# Mutating a nanobody against a DUF2513 domain-containing protein

The target, a DUF2513 domain-containing protein from Bacteroidota: MQFITDDLQQRWWTLEAQLVERFGKKPDLEAILFLIGLQETGFIQEKISKEQKQDLMHVAVCTVLAQSGYYAVEGKDGDGWPHFRQLKELPVMPLPDQENFIKDHVLLYFQQSELPKE

The starting binder, a 118-residue nanobody (VHH): EVQLVESGGGLVQPGGSLRLSCAASGFTISSYPMSWVRQAPGKGLEWIGRIISKVHIDYNPSLQSLVTISRDNSKNTLYLQMNSLRAEDTATYYCARTDIHGLYFEYWGQGTTVTVSS

Predicted structure:
């Protein structure tokens, strides 16, 4: 019986429902990470390049994993991008486990932070 | 077809420096996170670092003072600069294309061998 997986899934559906209420669409994990990146950087731009999207995704992943000590914030550069130092090796795991690992940290992030503004 | 070809390995004396190259074909390196990984004889894989963009480059904390990752987008080539080399840096060095989250290595090169010896 996969009790822990069921609990993660229920918490994830709850978050999705809250985000659907705010944004009118059900976001996938990439969209949620992108929103976290925008929130953490304050980045506002009409068009976002592919490289900028990569940077926003990176900021999001580092931010959520910092909650478990994988990264620490080092500050911001002259253009306002936050920078991180990796503090310990990331676990090697199969793709389904990687997704759940990230989702668990996303859920922790929203427990400790207010949801994105309406 | 995605291909990654490492070059620049060889014999180097302790204290020396070496620059490795990774020529990519079948994709544009600026569109994906790219990593360097090494494997010493009889040991597991050790992640060296990852380049997201000119803004974000992550390093393994234990190697950060010894290595610099860069790329030349016009040549579709990734670089690893290594300085102050020691015998423990003897390894096969691989470049790899990672997924958007930077956690999984999708494509690998065949590697180039660096030997640090008197």
């Amino acid at each position: 019986m996969q009790f822990i997986t069921d609990d993660l899934q229920q918490r994830w559906w709850t978050l999705e429902a809250q985000l659907v209420e705010r944004f009118g669409k059900k976001p996938d994990l990439e969209a949620i990470l992108f929103l976290i990146g925008l929130q953490e950087t304050g980045f506002i731009q009409e068009k976002i390049s592919k490289e900028q999207k990569q940077d926003l995704m990176h900021v999001a992943v580092c931010t959520v994993l910092a909650q478990s000590g994988y990264y620490a914030v080092e500050g911001k550069d002259g253009d306002g991008w936050p920078h991180f130092r990796q503090l310990k090796e990331l676990p090697v795991m199969p793709l389904p486990d990687q997704e759940n690992f990230i989702k668990d940290h996303v859920l922790l992030y929203f427990q400790q932070s207010e949801l994105p503004k309406e | 077809e995605v291909q990654l070809v490492e070059s620049g390995g060889g014999l180097v004396q302790p204290g020396g420096s070496l620059r490795l190259s990774c020529a990519a074909s079948g994709f544009t390196i600026s569109s994906y996170p790219m990593s360097w990984v090494r494997q010493a004889p009889g040991k597991g894989l050790e992640w060296i670092g990852r380049i997201i963009s000119k803004v974000h480059i992550d390093y393994n904390p234990s190697l950060q003072s010894l290595v610099t990752i860069s790329r030349d987008n016009s040549k579709n080539t990734l670089y690893l600069q290594m300085n102050s080399l020691r015998a423990e840096d003897t390894a096969t060095y691989y470049c790899a294309r990672t997924d958007i989250h930077g956690l999984y290595f999708e494509y690998w090169g065949q590697g180039t061998t660096v030997t640090v010896s008197s």

The site is largely helical. One stretch of the target presents the charged and polar residues Lys50, Glu51, Gln54, Asp55 and His58, with Trp81, Pro82 and His83 on a nearby strand. A more hydrophobic part of the target surface includes Leu29, Leu33, Val61, Leu65, Leu90 and Ile102.

All structures and outcomes here are computed, not measured, and real binding may differ. Residues are numbered sequentially along each chain, not by an antibody scheme. Each design is made from and compared with the reference, meaning the best design so far, which is initially the starting binder.

Design 1. With R50P, affinity for the target will probably fall sharply. Binder Arg50, in CDR2, hydrogen-bonds to target Tyr71, whereas the proline variant cannot be placed reliably on the target. Proline has no group to make that bond and also restricts the backbone, so either effect could be responsible. Arg50 stays.

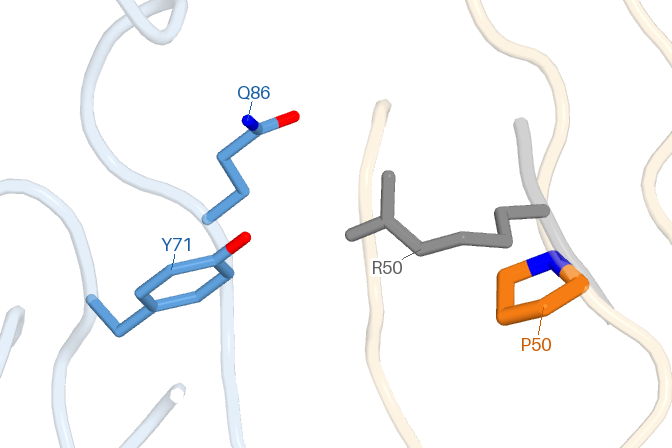
R50P beside target Tyr71 and Gln86, with the old side chain gray, the new one orange and target residues blue, as in all the close-ups. Here and below, any dashes link polar atoms that lie close in one sampled model; the text follows the consensus of the predictions, so the two can differ.

Design 2. If V55L+H56R is made, the binder is expected to bind about equally well. In CDR2, Arg56 keeps the histidine's packing against target Asp55, His58 and Trp81, and trades hydrogen bonds to Asp55 and the Pro82 backbone for salt bridges with Asp55, Asp77 and Asp79. Binder Leu55 loses the valine's contact with target Trp81 and only grazes Asp79. Gains and losses may cancel, and neither mutation is kept.

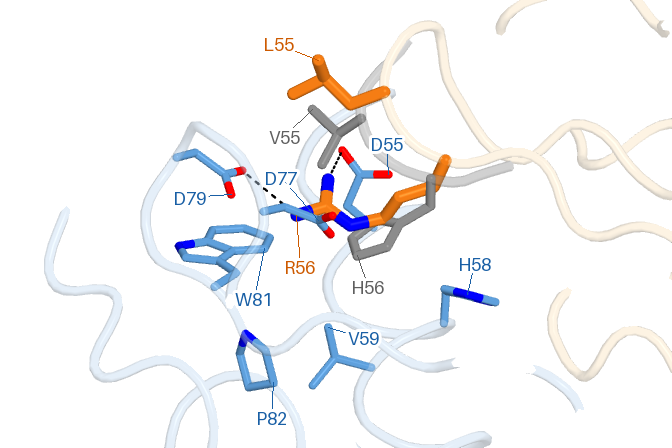
V55L+H56R among target Asp55, His58, Asp77, Asp79 and Trp81.

Design 3. The takeaway for H56T is that predicted binding deteriorates. Binder His56 both packs and hydrogen-bonds where target Asp55 and His58 meet Trp81 and Pro82. The variant has no dependable pose to inspect, but a short, branched threonine probably cannot span that space as histidine or arginine does. The reference is unchanged.

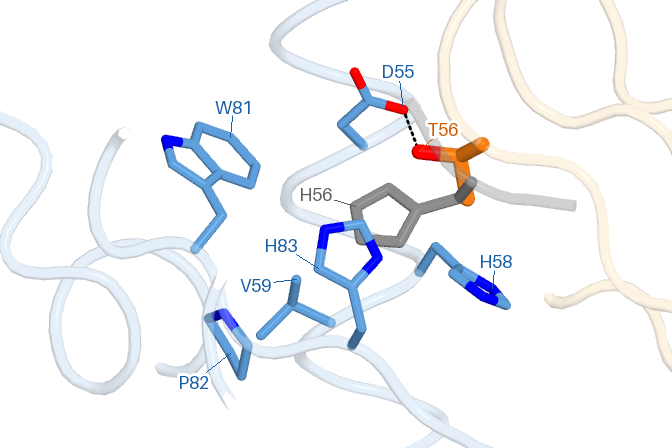
H56T with target Asp55, His58, Trp81, Pro82 and His83.

Design 4. The S31D variant shows improved binding in the model. Binder Ser31, in CDR1, simply rests against target Lys50, while aspartate forms a salt bridge with it. Pairing opposite charges is the likely benefit. Elsewhere, binder Lys54 gains a backbone hydrogen bond with target Glu51, and binder Leu103 reaches target Val61. This design becomes the reference.

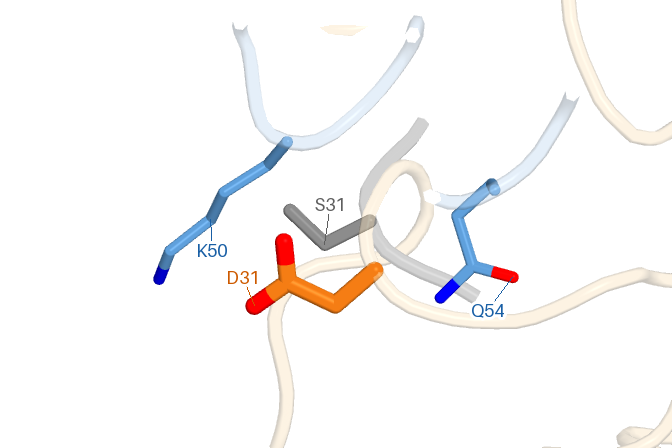
S31D beside target Lys50 and Gln54.

Design 5. Predicted affinity for the S53Q variant goes down steeply. Binder Ser53, in CDR2, lies against target Glu51 and hydrogen-bonds to Asp55. Glutamine can form hydrogen bonds too, yet the model finds no convincing complex, which suggests that the longer side chain does not fit so close to the helix. The mutation is dropped.

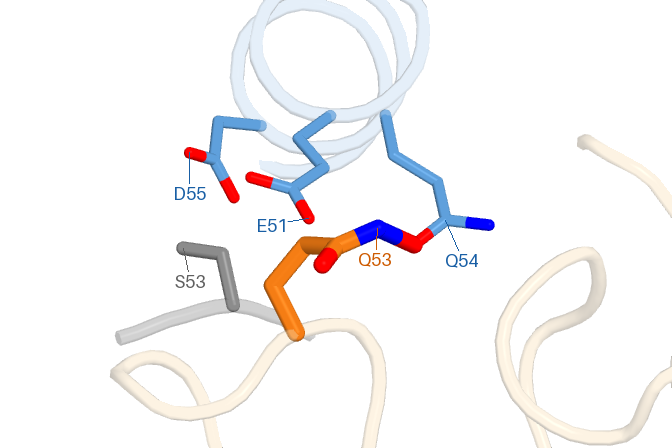
S53Q with target Glu51, Gln54 and Asp55.

Design 6. With V55L+E106D, affinity will probably decrease greatly. Binder Val55 leans on target Trp81, while binder Glu106, in CDR3, has no consistent target contact. The variant's placement is too uncertain for contacts to explain the loss. V55L is tolerated alongside H56R in design 2, but that different setting is not enough to pin the blame on E106D. Neither is kept.

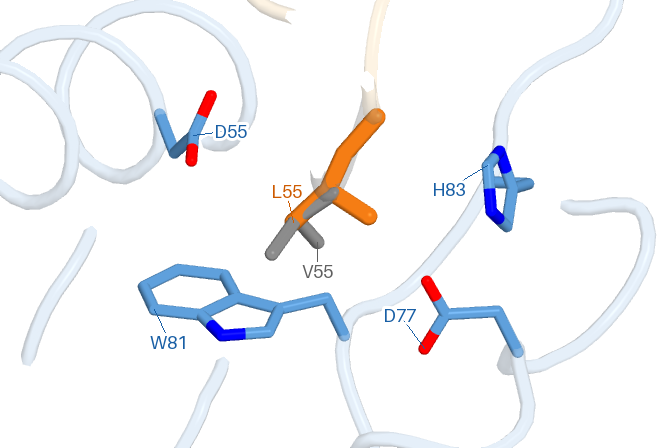
V55L near target Asp55, Asp77, Trp81 and His83.

Design 7. If R50Y is made, the binder is predicted to bind far worse. In the current reference, binder Arg50 hydrogen-bonds to target Gln86. With tyrosine, no trustworthy binding arrangement emerges. A rigid, neutral ring may be a poor substitute for arginine's flexible reach and charged tip, and Arg50 remains.

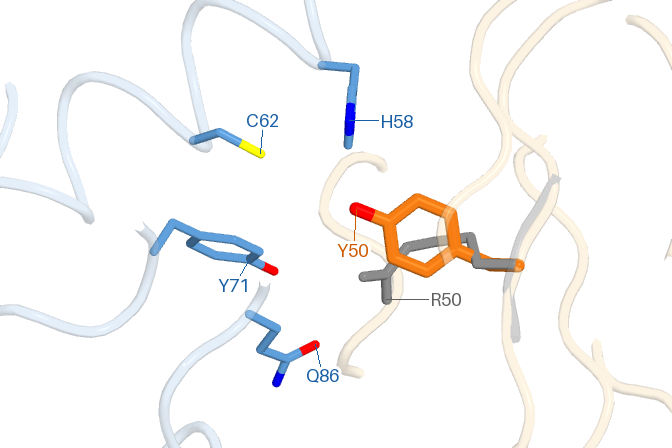
R50Y, laid onto the earlier design's pose, with target His58, Cys62, Tyr71 and Gln86.

Design 8. For D31E, the upshot is that computed binding holds steady. Binder Glu31 preserves the salt bridge to target Lys50, adding packing against that lysine and a backbone hydrogen bond with target Gln54. The extra contacts bring no clear gain, so the negative charge seems to matter more than side-chain length. The reference keeps Asp31.

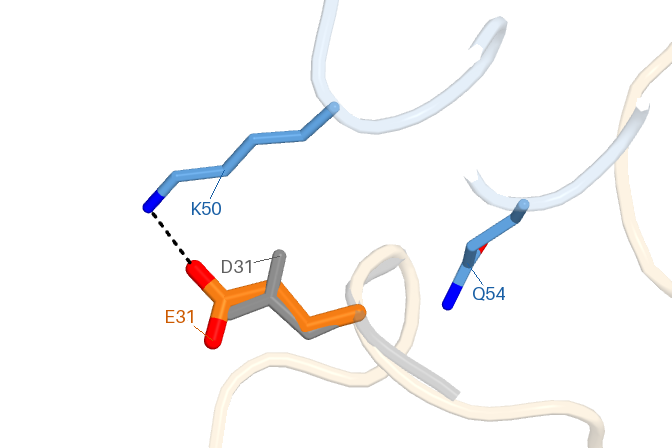
D31E beside target Lys50 and Gln54.

Design 9. The D99T variant shows essentially unchanged binding in the model. Binder Asp99, in CDR3, only brushes target Gln98, and threonine makes no lasting contact. Binder Leu103 also slips away from target Val61 without an evident cost. Position 99 appears peripheral to the interface, and the mutation is not carried forward.

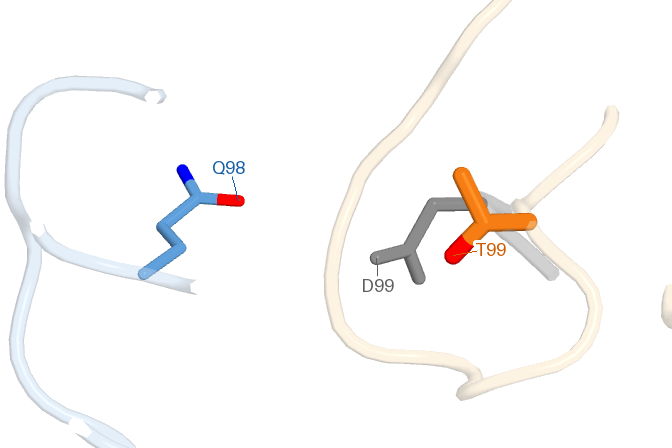
D99T near target Gln98.

Design 10. Predicted affinity for R50P, now made in the Asp31 background, goes down. Binder Pro50 packs against target His58 in place of the arginine's hydrogen bond to Gln86, and the pose shifts. CDR2 gains backbone hydrogen bonds with target Asp55 but loses contacts with Glu51 and Gln54. Proline thus seems to reseat the loop less favorably, and the reference stands.

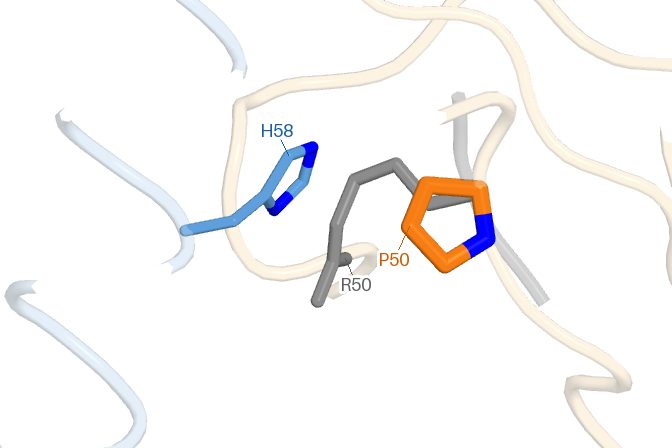
R50P beside target His58, with the old binder laid onto the new pose.

Design 11. With S53A, affinity will probably increase. Binder Ala53 gives up the serine's hydrogen bond to target Asp55 but nestles against both Glu51 and Gln54. Its binder neighbors Lys54 and Val55 now make backbone hydrogen bonds with target Asp55. Removing a hydroxyl may therefore let the loop settle onto the helix, with the backbone taking over the polar role. This design becomes the reference.

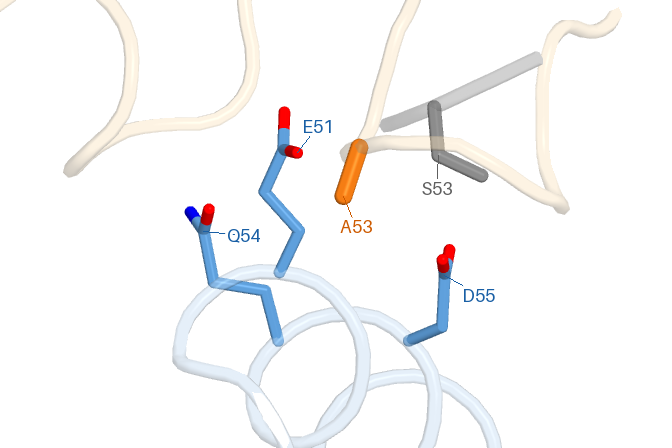
S53A with target Glu51, Gln54 and Asp55.

Design 12. If L103I is made, the binder is expected to bind much worse. Binder Leu103, in CDR3, sits among target Val61, Leu65, Leu90 and Ile102. Isoleucine retains only Ile102 of these and touches Gln98, while binder Tyr104 loses target Leu90. Although equal to leucine in size, isoleucine branches nearer the backbone, which probably spoils the fit to this hydrophobic patch. Leu103 stays.

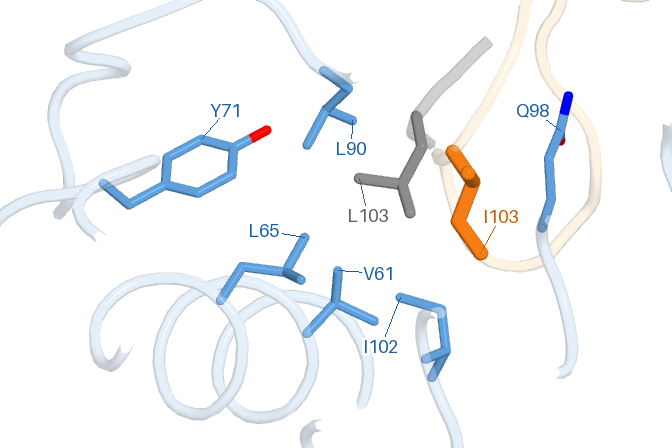
L103I among target Val61, Leu65, Leu90, Gln98 and Ile102.

Design 13. The takeaway for A53H is that predicted binding deteriorates severely. The methyl group of binder Ala53 fits against target Glu51 and Gln54, and with a ring in its place the model cannot settle on a complex. As with glutamine in design 5, crowding is the likeliest reason. Ala53 is retained.

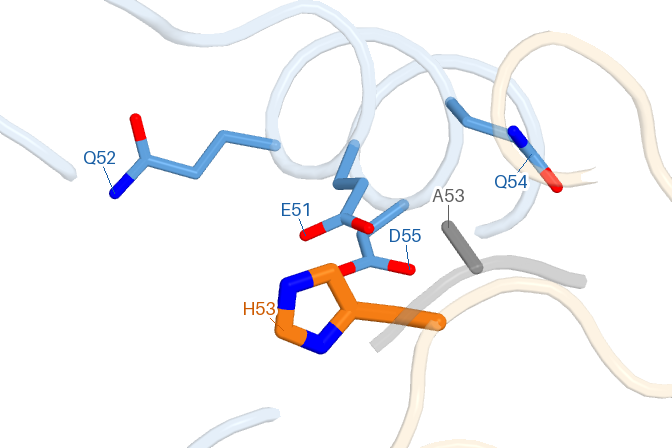
A53H with target Glu51, Gln52, Gln54 and Asp55.

Design 14. The Y32H+A53G variant shows about the same modelled binding. Binder residue 32, in CDR1, only skims target Gln54 with either ring. Binder Gly53 exchanges alanine's packing for a backbone hydrogen bond with that glutamine, and farther away binder Leu103 loses target Val61 and Leu65 but gains Gln98. The result fits a preference for small residues at position 53, although the two mutations cannot be separated. Neither is kept.

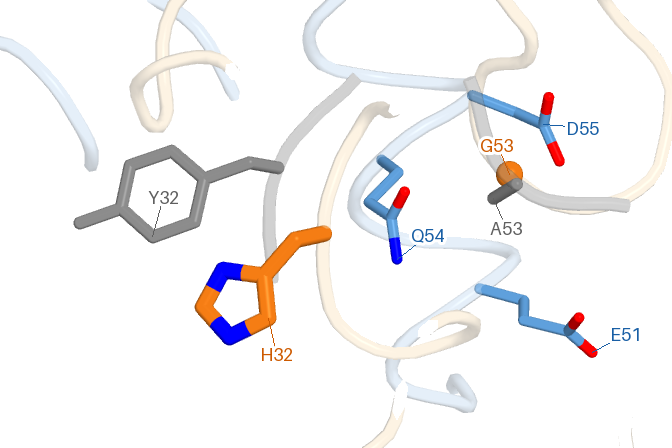
Y32H+A53G near target Glu51, Gln54 and Asp55.

Design 15. Predicted affinity for the Y104E variant drops sharply. Binder Tyr104, in CDR3, lies against target Leu90 and Gln98 and hydrogen-bonds to the Pro91 backbone. The variant has no reliable pose. Glutamate removes both the ring and the hydroxyl and would bring a charge near a leucine, any of which could hurt. Tyr104 stays.

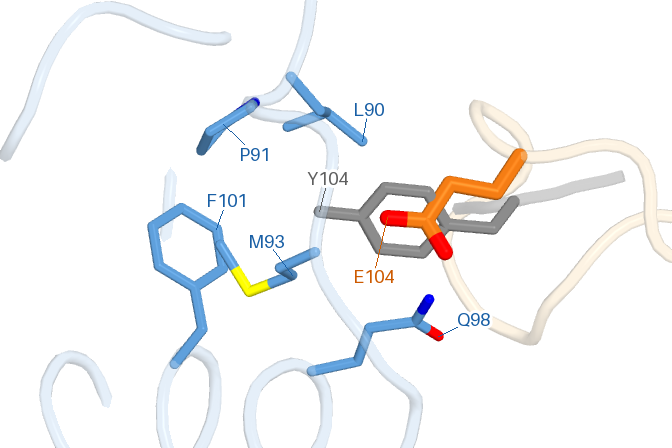
Y104E, laid onto the earlier design's pose, with target Leu90, Pro91, Met93, Gln98 and Phe101.

Design 16. With H56F+H101Y, affinity will probably rise. Binder Phe56 loses the histidine's hydrogen bonds but keeps its packing against target Asp55, His58, Trp81 and His83, extending it to Val59 and Pro82. In CDR3, Tyr101 gives up a hydrogen bond to target Glu30 and adds Leu29 and Leu33 to the existing contacts with Val61 and Ile102. Both mutations plausibly bury more nonpolar surface, though this comparison cannot divide the credit. The pair enters the reference.

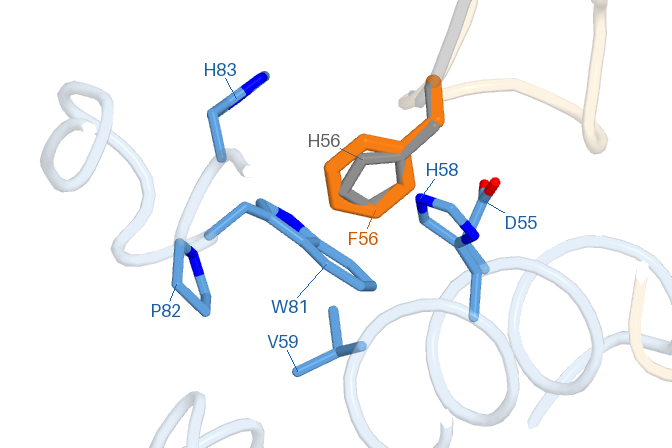
H56F among target Asp55, His58, Val59, Trp81, Pro82 and His83.

Design 17. If Y101H is made, the binder is predicted to bind far worse. This restores histidine while leaving binder Phe56 in place, and the complex is no longer modelled with confidence. The reversal shows that Tyr101 matters in this background, probably because its larger ring reaches target Leu29 and Leu33. It also warns against assuming that H56F helps alone. Tyr101 remains.

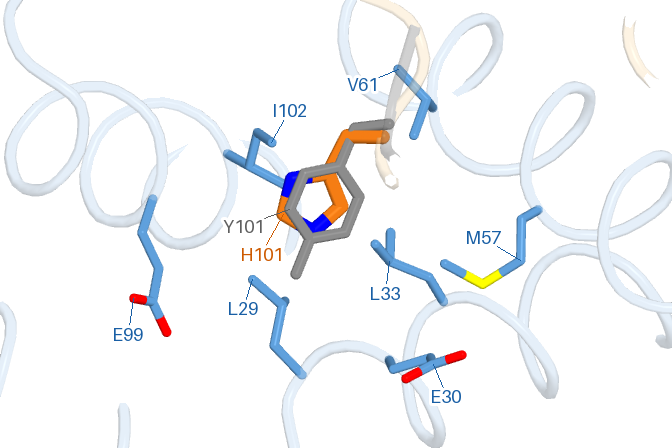
Y101H with target Leu29, Glu30, Leu33, Val61 and Ile102.

Design 18. For D58Y, the upshot is that computed binding weakens. Binder Asp58, in CDR2, scarcely meets target His58, whereas tyrosine both packs against it and hydrogen-bonds to it. These contacts do not explain the loss, a reminder that added interactions need not make a better design. The mutation is dropped.

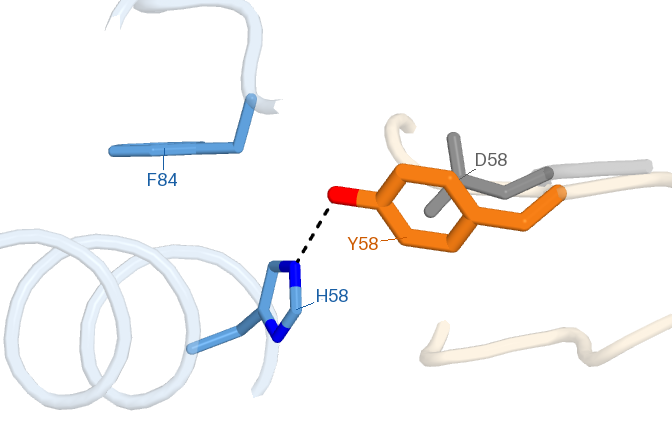
Binder mutation D58Y near target His58 and Phe84.

Design 19. The F56G variant shows greatly reduced binding in the model. Binder Phe56 bridges the target helix at Asp55, His58 and Val59 and the strand from Trp81 to His83. With glycine, no well-defined complex appears, presumably because that space is left empty and the loop is more flexible. Phe56 stays.

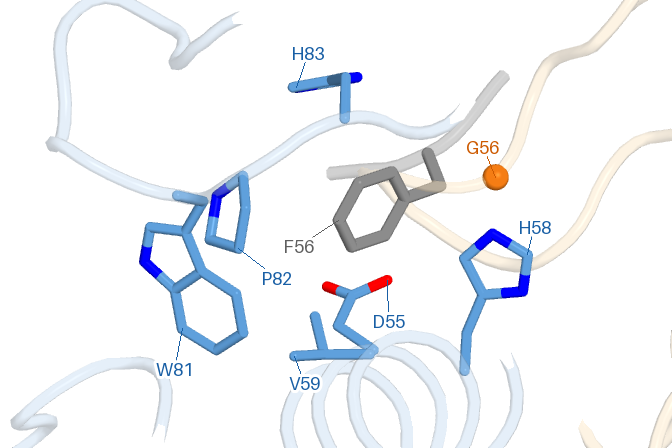
F56G with target Asp55, His58, Val59, Trp81, Pro82 and His83.

The best overall is design 16, which carries S31D+S53A+H56F+H101Y. It is predicted to bind far better than the starting binder, with moderate confidence in the modelled interface.

Its sequence: EVQLVESGGGLVQPGGSLRLSCAASGFTISDYPMSWVRQAPGKGLEWIGRIIAKVFIDYNPSLQSLVTISRDNSKNTLYLQMNSLRAEDTATYYCARTDIYGLYFEYWGQGTTVTVSS

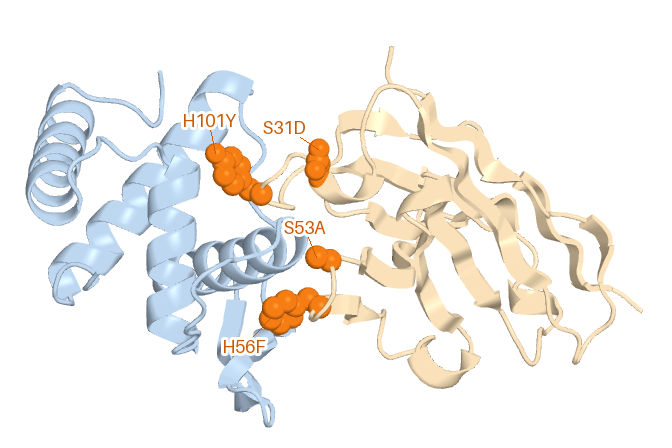
The whole final complex, with the target pale blue, the binder pale orange and the side chains that differ from the start as orange spheres.

Along the target's polar helix, the predictions favor matched charges and a close approach. Binder position 31 does well with aspartate or glutamate opposite target Lys50, while binder Lys54 and framework Arg71 pair with target Glu51. Binder position 53 should be small: alanine outperforms serine, glycine is tolerated alongside Y32H, and glutamine and histidine fare very poorly.

Elsewhere, the predictions favor large side chains of suitable shape. Binder position 56 needs enough bulk to reach both target His58 and Trp81, which phenylalanine, histidine and arginine supply in their respective backgrounds. CDR3 covers the hydrophobic surface, with Tyr101 against target Leu29 and Leu33, Leu103 among target Val61, Leu65, Leu90 and Ile102, and Tyr104 on target Leu90.

The binder changes to avoid, by these predictions, are bulk at 53, threonine or glycine at 56, histidine at 101 when paired with Phe56, isoleucine at 103, glutamate at 104 and tyrosine at 58. Arg50 is also best retained: it is not among the main contacts of the final interface, but both proline and tyrosine there lower predicted binding.